# Fitting a minibinder to a MerR family regulator

How can a small protein grip a surface that is both greasy and charged? This site on a MerR family transcriptional regulator mixes aromatic and aliphatic side chains with several arginines. Covering nonpolar surface is generally favorable, but taking water away from a charge has a cost unless something replaces it.

Target sequence: MSKTLYIGTLAAEIGRSVHTIRWYEAQGLVPGVMRDGGGRRLYTEQHVGWLRLMDRLRRTGMPIREMRRYTALVQQGRSTLDERRALLCAHRERVQQTLAEWSAALGLLDAKIDFYERWLDSGKRPPLDPMRLPASPPPSRRTTR

Starting binder, with 63 residues and two helices: EGEISEEEFEEGVRRIYEEAIEEQEEDLRALRSAPPEPFEFFRRAFFQVTIGAKLLIYILGYF

Predicted complex (target, then binder):
């Protein structure tokens, strides 16, 4: 059985301000908030887990609009399970593309480090610089199509 | 350095930022009213997800 929490305790549990939680709620990102007999908002451990998921999705670059759509799909019940999966799969693909870009960047960093290590070892600039600054490196990414 | 001027390098950095900001315009509009914490998440994610690798590659080519 899930314990119930008021907003102050929820904020403390997830390491966020009450203002941030209220803003998330205003954006439609906090579904299923109940009220006690006095009208105060009641949250559960499910809300703790949910907001931690929202934090992770935001930190990996999910736009607020897409986070709202995911939340709306969850609120519609089990009929939207495949749509939820598809939306998260699309986000995963974007994250995988970002990881690939960082992996490529790391490879170039390693090559540049090796270039300078050879220079230090020999006292002469090596004849092949693995990278020279391009005049205009326009990104060739799916977001431009 | 020897291949492009400092001004050309700075313009390239600016262009990378500008293109990324245009791509994120809708999200920035949603965050206009956000308290500091959701906006700080945006700033971190913007660097890590959108421009960080591009800037690193560009900077490594200059230095």
């Amino acid at each position: 059985m899930s314990k119930t929490l008021y907003i102050g305790t929820l904020a403390a549990e997830i390491g966020r301000s009450v203002h941030t939680i209220r803003w998330y709620e205003a954006q439609g990102l906090v579904p299923g908030v109940m009220r006690d007999g006095g009208g105060r908002r009641l949250y559960t451990e499910q809300h703790v887990g949910w907001l931690r998921l929202m934090d992770r999705l935001r930190r990996t670059g999910m736009p607020i609009r897409e986070m709202r759509r995911y939340t709306a799909l969850v609120q519609q019940g089990r009929s939207t399970l495949d749509e939820r999966r598809a939306l998260l799969c699309a986000h995963r693909e974007r994250v995988q593309q970002t990881l690939a870009e960082w992996s490529a960047a790391l490879g170039l960093l390693d090559a540049k480090i090796d270039f300078y290590e050879r220079w230090l070892d020999s006292g002469k600039r090596p004849p092949l610089d693995p990278m020279r600054l391009p005049a205009s490196p326009p990104p060739s990414r799916r977001t431009t199509r | 350095e020897g291949e492009i001027s400092e001004e050309e390098f700075e313009e390239g950095v600016r262009r990378i930022y500008e293109e990324a900001i245009e791509e994120q315009e809708e999200d920035l509009r949603a965050l206009r009213s956000a308290p500091p914490e959701p906006f700080e998440f945006f700033r971190r994610a913007f660097f890590q997800v959108t421009i960080g690798a591009k800037l690193l590659i560009y900077i490594l080519g200059y230095f």

None of these binders has been made or assayed, so all structures and outcomes are computed. Mutations always refer to the binder, and target residues are marked as such. Each candidate is built on and compared with the baseline, the best design so far.

## The second helix and the C-terminus

What does T50H do, given that T50 has no steady contact with the target?

Prediction: The candidate is predicted to bind better and becomes the baseline. H50 makes no steady contact either. Binder F42 gains packing against target W23 and Y24, so the effect may be indirect.

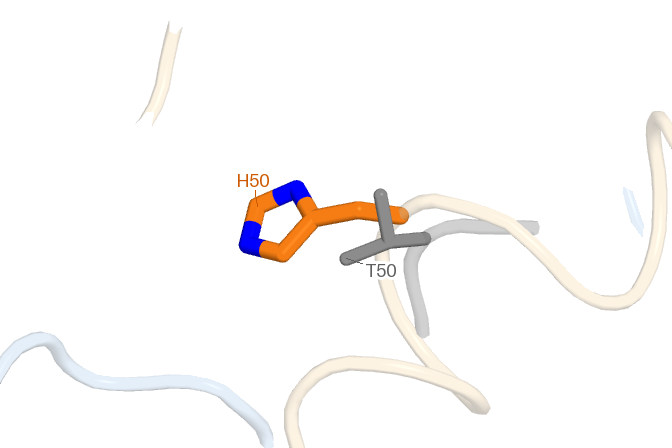
T50H, with no target residue close enough to draw; close-ups show old side chains in gray, new ones in orange and target residues in blue. Only one of the repeated predictions is pictured each time, with dashes for its possible hydrogen bonds; some don't hold up in repeat predictions, and the text doesn't count them.

How does F42Q + G52F fare? F42 lies against target W23, Y24, R58 and I64, while G52 grazes target W102.

Prediction: The pair is predicted to diminish binding. F52 packs against target W102, but Q42 retains only target R58, to which it hydrogen bonds. The lost nonpolar contacts probably outweigh the gain.

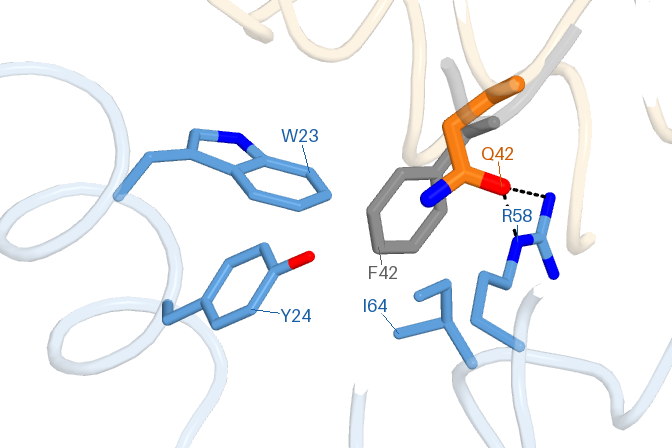
F42Q with target W23, Y24, R58 and I64.

What about L60E + F63H? L60 rests on target L108, L109 and K112, and the backbone of F63 hydrogen bonds to target K112 and Y116.

Prediction: This candidate is predicted to bind far worse, with no reliable placement on the target. A carboxylate against two leucines is a plausible cause, though H63 may contribute.

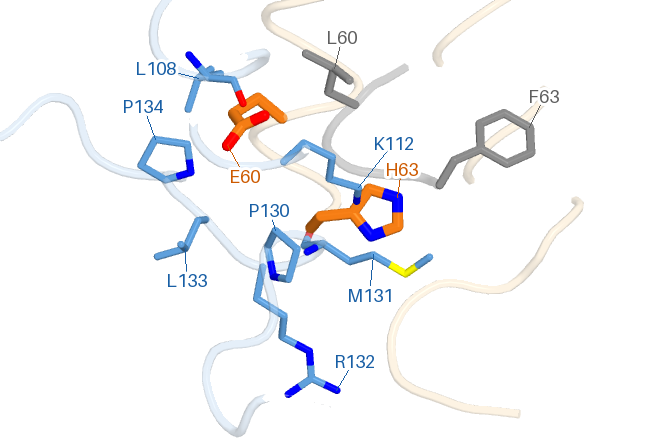
L60E + F63H laid onto the baseline pose, with target residues including L108, K112 and M131.

## The arginine-rich patch and its surroundings

What happens with F41N + L56D? F41 contacts target R16, D55, R58 and R59, and L56 brushes target W102 and A105.

Prediction: The mutations are predicted to diminish binding sharply, and the pose is uncertain. Asparagine offers the arginines neither a ring nor a charge, and aspartate puts a charge near nonpolar surface. Either could be responsible.

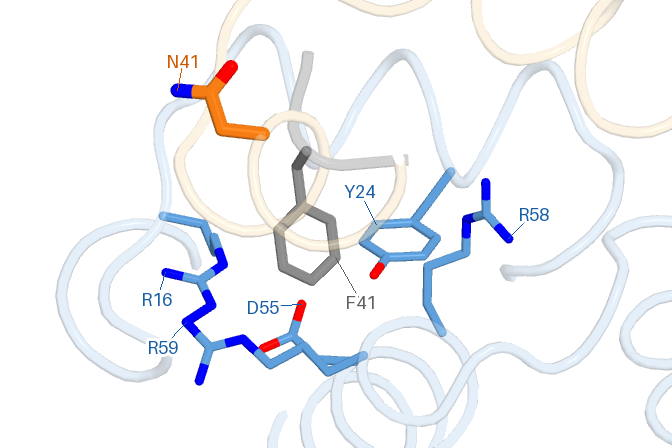
F41N with target R16, Y24, D55, R58 and R59.

What follows from D27S + I57V? D27 forms a salt bridge with target R58, touches target P63 and hydrogen bonds to the backbone of target I64. I57 packs against target A105 and L108.

Prediction: The candidate is predicted to bind worse, and no dependable pose emerges. Both side chains shrink, so the loss of charge pairing, packing or both may explain it.

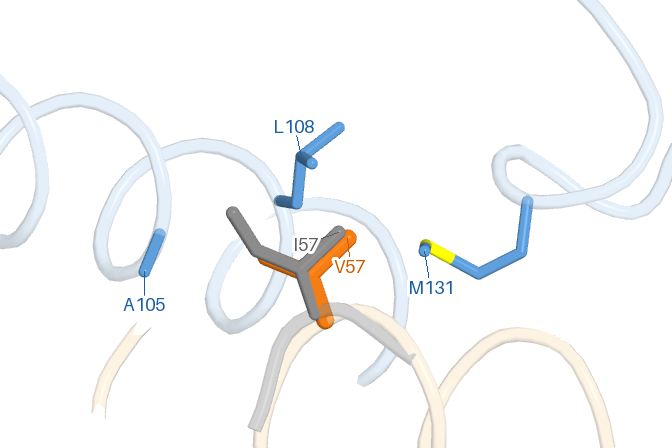
I57V with target A105, L108 and M131.

How does the site respond to E37K + F41R? E37 pairs with target R16 and hydrogen bonds to target S17 and T20, while F41 sits among target R16, D55, R58 and R59.

Prediction: Together they are predicted to diminish binding. The complex is too uncertain to read contacts from, but repulsion between the new positive charges and the target's arginines is likely.

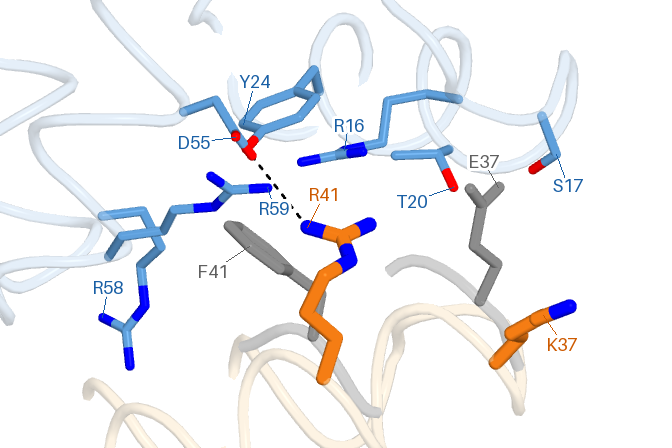
E37K + F41R with target residues including R16, S17, T20, R58 and R59.

What does F42S do alone, replacing the ring that meets target W23, Y24, R58 and I64?

Prediction: It is predicted to bind far worse, without a convincing pose. This single mutation isolates position 42, and suggests that its large nonpolar side chain is an anchor.

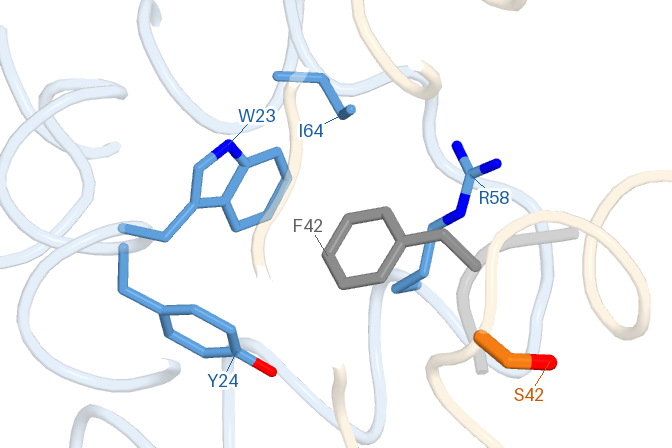
F42S laid onto the baseline pose, with target W23, Y24, R58 and I64.

What about P35F + A53L? P35, in the loop between the helices, lies against target H19 and W23, and A53 against target E101 and W102.

Prediction: The pair is predicted to diminish binding greatly, leaving the placement unresolved. The loop may need proline's rigidity, or leucine may crowd a close fit.

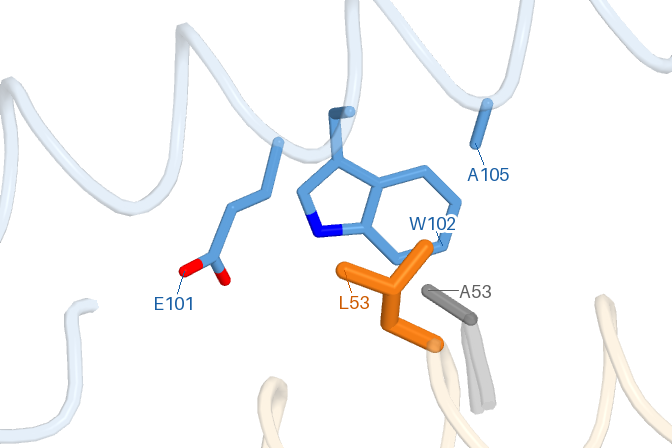
A53L with target E101, W102 and A105.

How does A30I + F41E + A45S compare? A30 touches target I64, F41 contacts target R16, D55, R58 and R59, and A45 meets the last two of these.

Prediction: The trio is predicted to boost binding and is carried forward. I30 reaches target W23, I64 and R68, and S45 rests against target R59. E41 forms a salt bridge with target R16 and a hydrogen bond with target Y24, despite the nearby negative charge of target D55. Charge pairing and added packing may both help, even though binder F42 loses contacts.

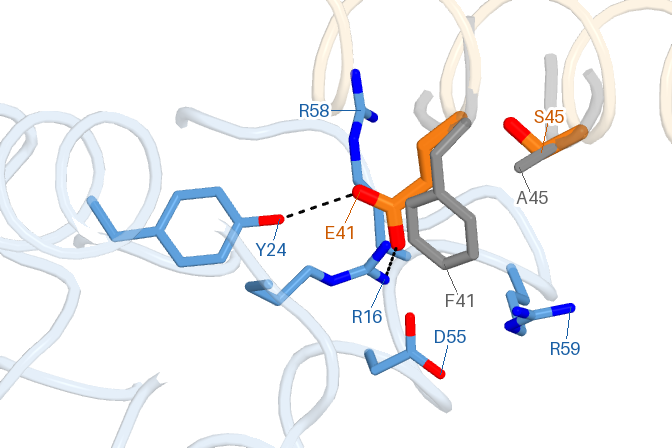
F41E + A45S with target R16, Y24, D55, R58 and R59.

What comes of E41V + F42I? E41 engages target R16 and Y24, while F42 at this stage only skims target R58.

Prediction: This candidate is predicted to bind worse. V41 just grazes target R16, I42 just grazes target R58, and binder E37 loses contacts too. The missing salt bridge is a likely factor, though position 42 also changes.

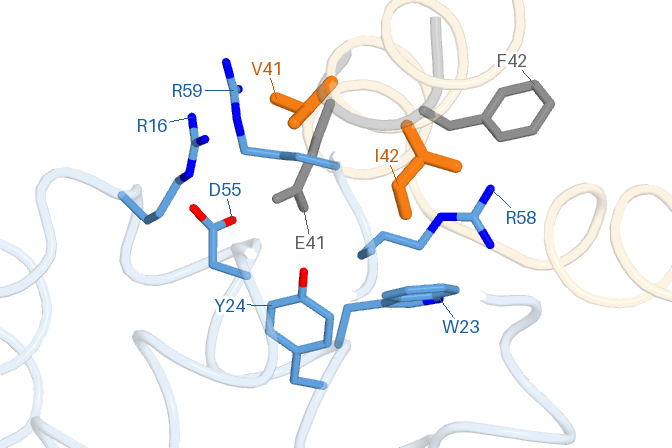
E41V + F42I with target residues including R16, W23, Y24 and R58.

## The rim of the interface

What is the effect of E8N + A34G? E8 has no steady target contact, and A34, in the loop, packs against target W23.

Prediction: These mutations are predicted to diminish binding. N8 stays unengaged, G34 hardly reaches target W23, and binder L31 and S33 lose that tryptophan as well. Glycine may loosen the loop around it.

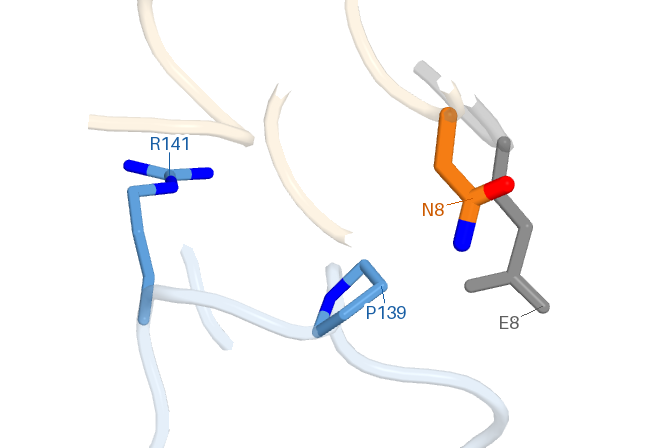
E8N with target P139 and R141.

And F39R + G61I? F39 has no lasting target contact, and binder G61 lightly touches target M131 and R132.

Prediction: The candidate is predicted to bind better and takes over as the baseline. R39 has no steady partner, and I61 only brushes target L108. Binder E41 gains a salt bridge with target R59 and loses its bond to target Y24. The mutated residues' own contacts do not explain the gain.

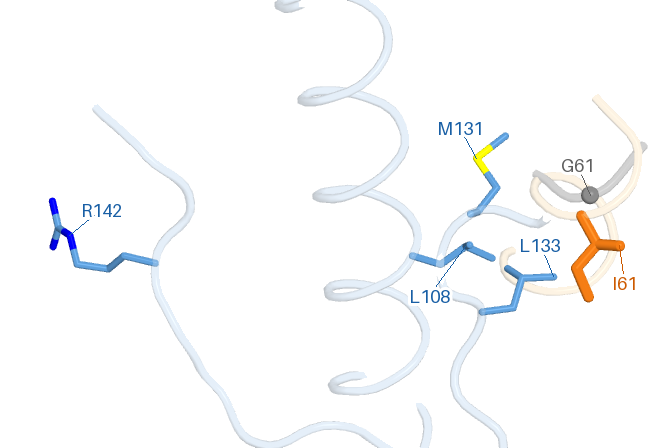
G61I with target L108, M131, L133 and R142.

What does P38V + G52A + F63R bring? P38 sits on target T20 and W23, G52 grazes target W102, and the backbone of F63 hydrogen bonds to target K112.

Prediction: It is predicted to bind about as well, so the baseline stands. V38 keeps proline's partners, A52 packs against target W102, and R63 scarcely meets target K112. Binder D27 loses its salt bridge and E37 some contacts, so gains and losses may cancel.

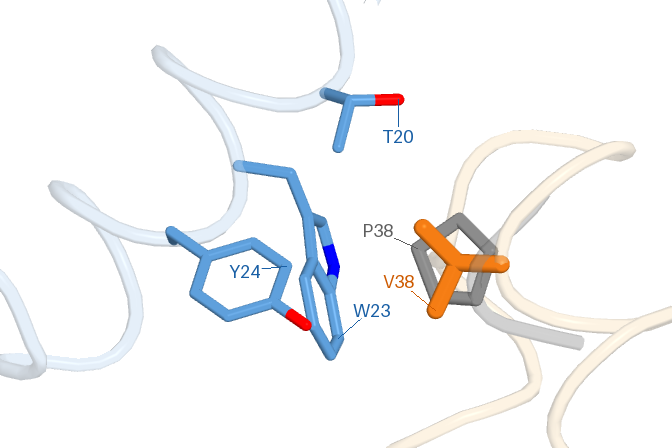
P38V with target T20, W23 and Y24.

What about F46I + F63R? F46 has no steady target contact, and F63 again starts with its backbone bond to target K112.

Prediction: This pair is predicted to boost binding and is kept. I46 has no steady contact, and R63 only skims target K112. Binder E41 gains contacts with target R58, and F42 with target W23, while D27, I30 and S33 each lose one. A subtle repacking is possible, but neither mutation can be credited alone.

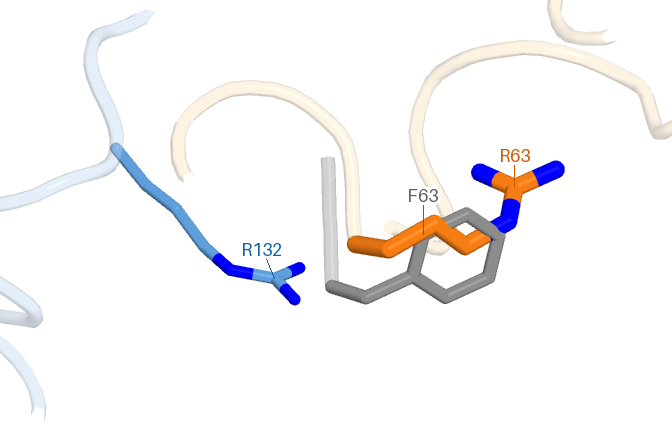
F63R with target R132.

## The faces against the target's tryptophans

How does E41D + A53M fare? E41 pairs with target R16 and contacts target R58, close to target D55. A53 packs against target E101 and W102.

Prediction: The candidate is predicted to bind far worse. D41 keeps the salt bridge but loses target R58, and M53 keeps alanine's partners. The pose shifts, and binder F42 leaves target W23 and Y24. Aspartate's shorter reach or methionine's bulk could be the cause.

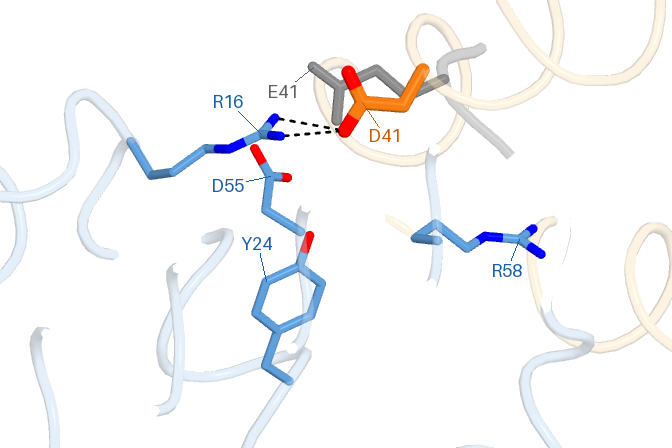
E41D with target R16, Y24, D55 and R58.

What happens with I30A + A53P, where I30 packs against target I64 and A53 against target E101 and W102?

Prediction: The pair is predicted to diminish binding. A30 makes only glancing contacts with target W23, Q27 and I64. P53 keeps alanine's partners, but binder V49 loses target T60 and G61. Proline may distort the helix, and alanine offers less surface for packing.

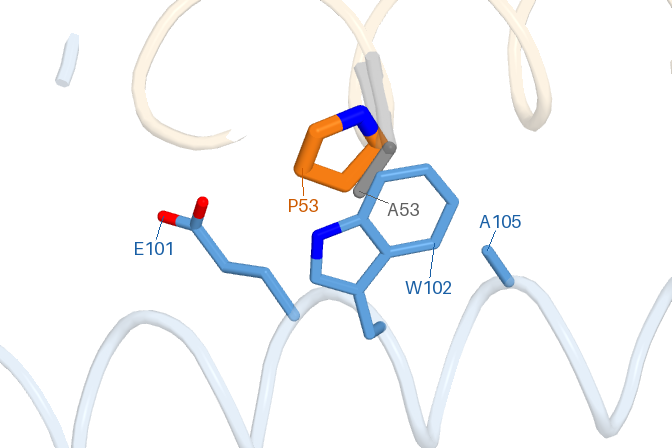
A53P with target E101, W102 and A105.

## What this target wants

The best design carries A30I + F39R + F41E + A45S + F46I + T50H + G61I + F63R. It is predicted to bind far better than the start, with a confidently modelled interface.

Final sequence: EGEISEEEFEEGVRRIYEEAIEEQEEDLRILRSAPPEPREEFRRSIFQVHIGAKLLIYILIYR

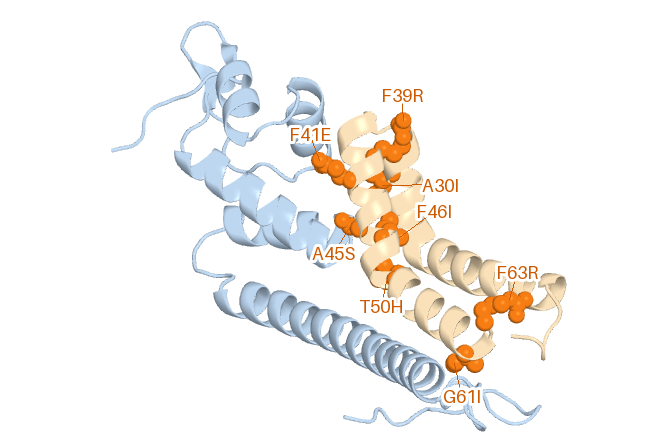
The final complex, with the target in pale blue, the binder in pale orange and the mutated side chains as orange spheres.

The predictions favor nonpolar packing supported by acidic side chains. The clearest case is phenylalanine at binder position 42, which finally contacts target W23, Y24, R58, I64 and M67. Binder I30, L31, A34, P35 and P38 add packing around target W23 and I64. Farther along, binder I57 and L60 cover target L108, while small A53 fits against target W102.

Among polar contacts, the models favor glutamates at binder positions 37 and 41 beside target R16, and D27 against the backbone of target I64. Binder E26 and K54 pair with target R65 and E101, though neither is varied here.

The predictions argue against a small polar residue at 42. Less firmly, because these mutations come in pairs, they disfavor positive charge at 37 and 41, acids at 56 and 60, glycine at 34, and bulk or proline at 53.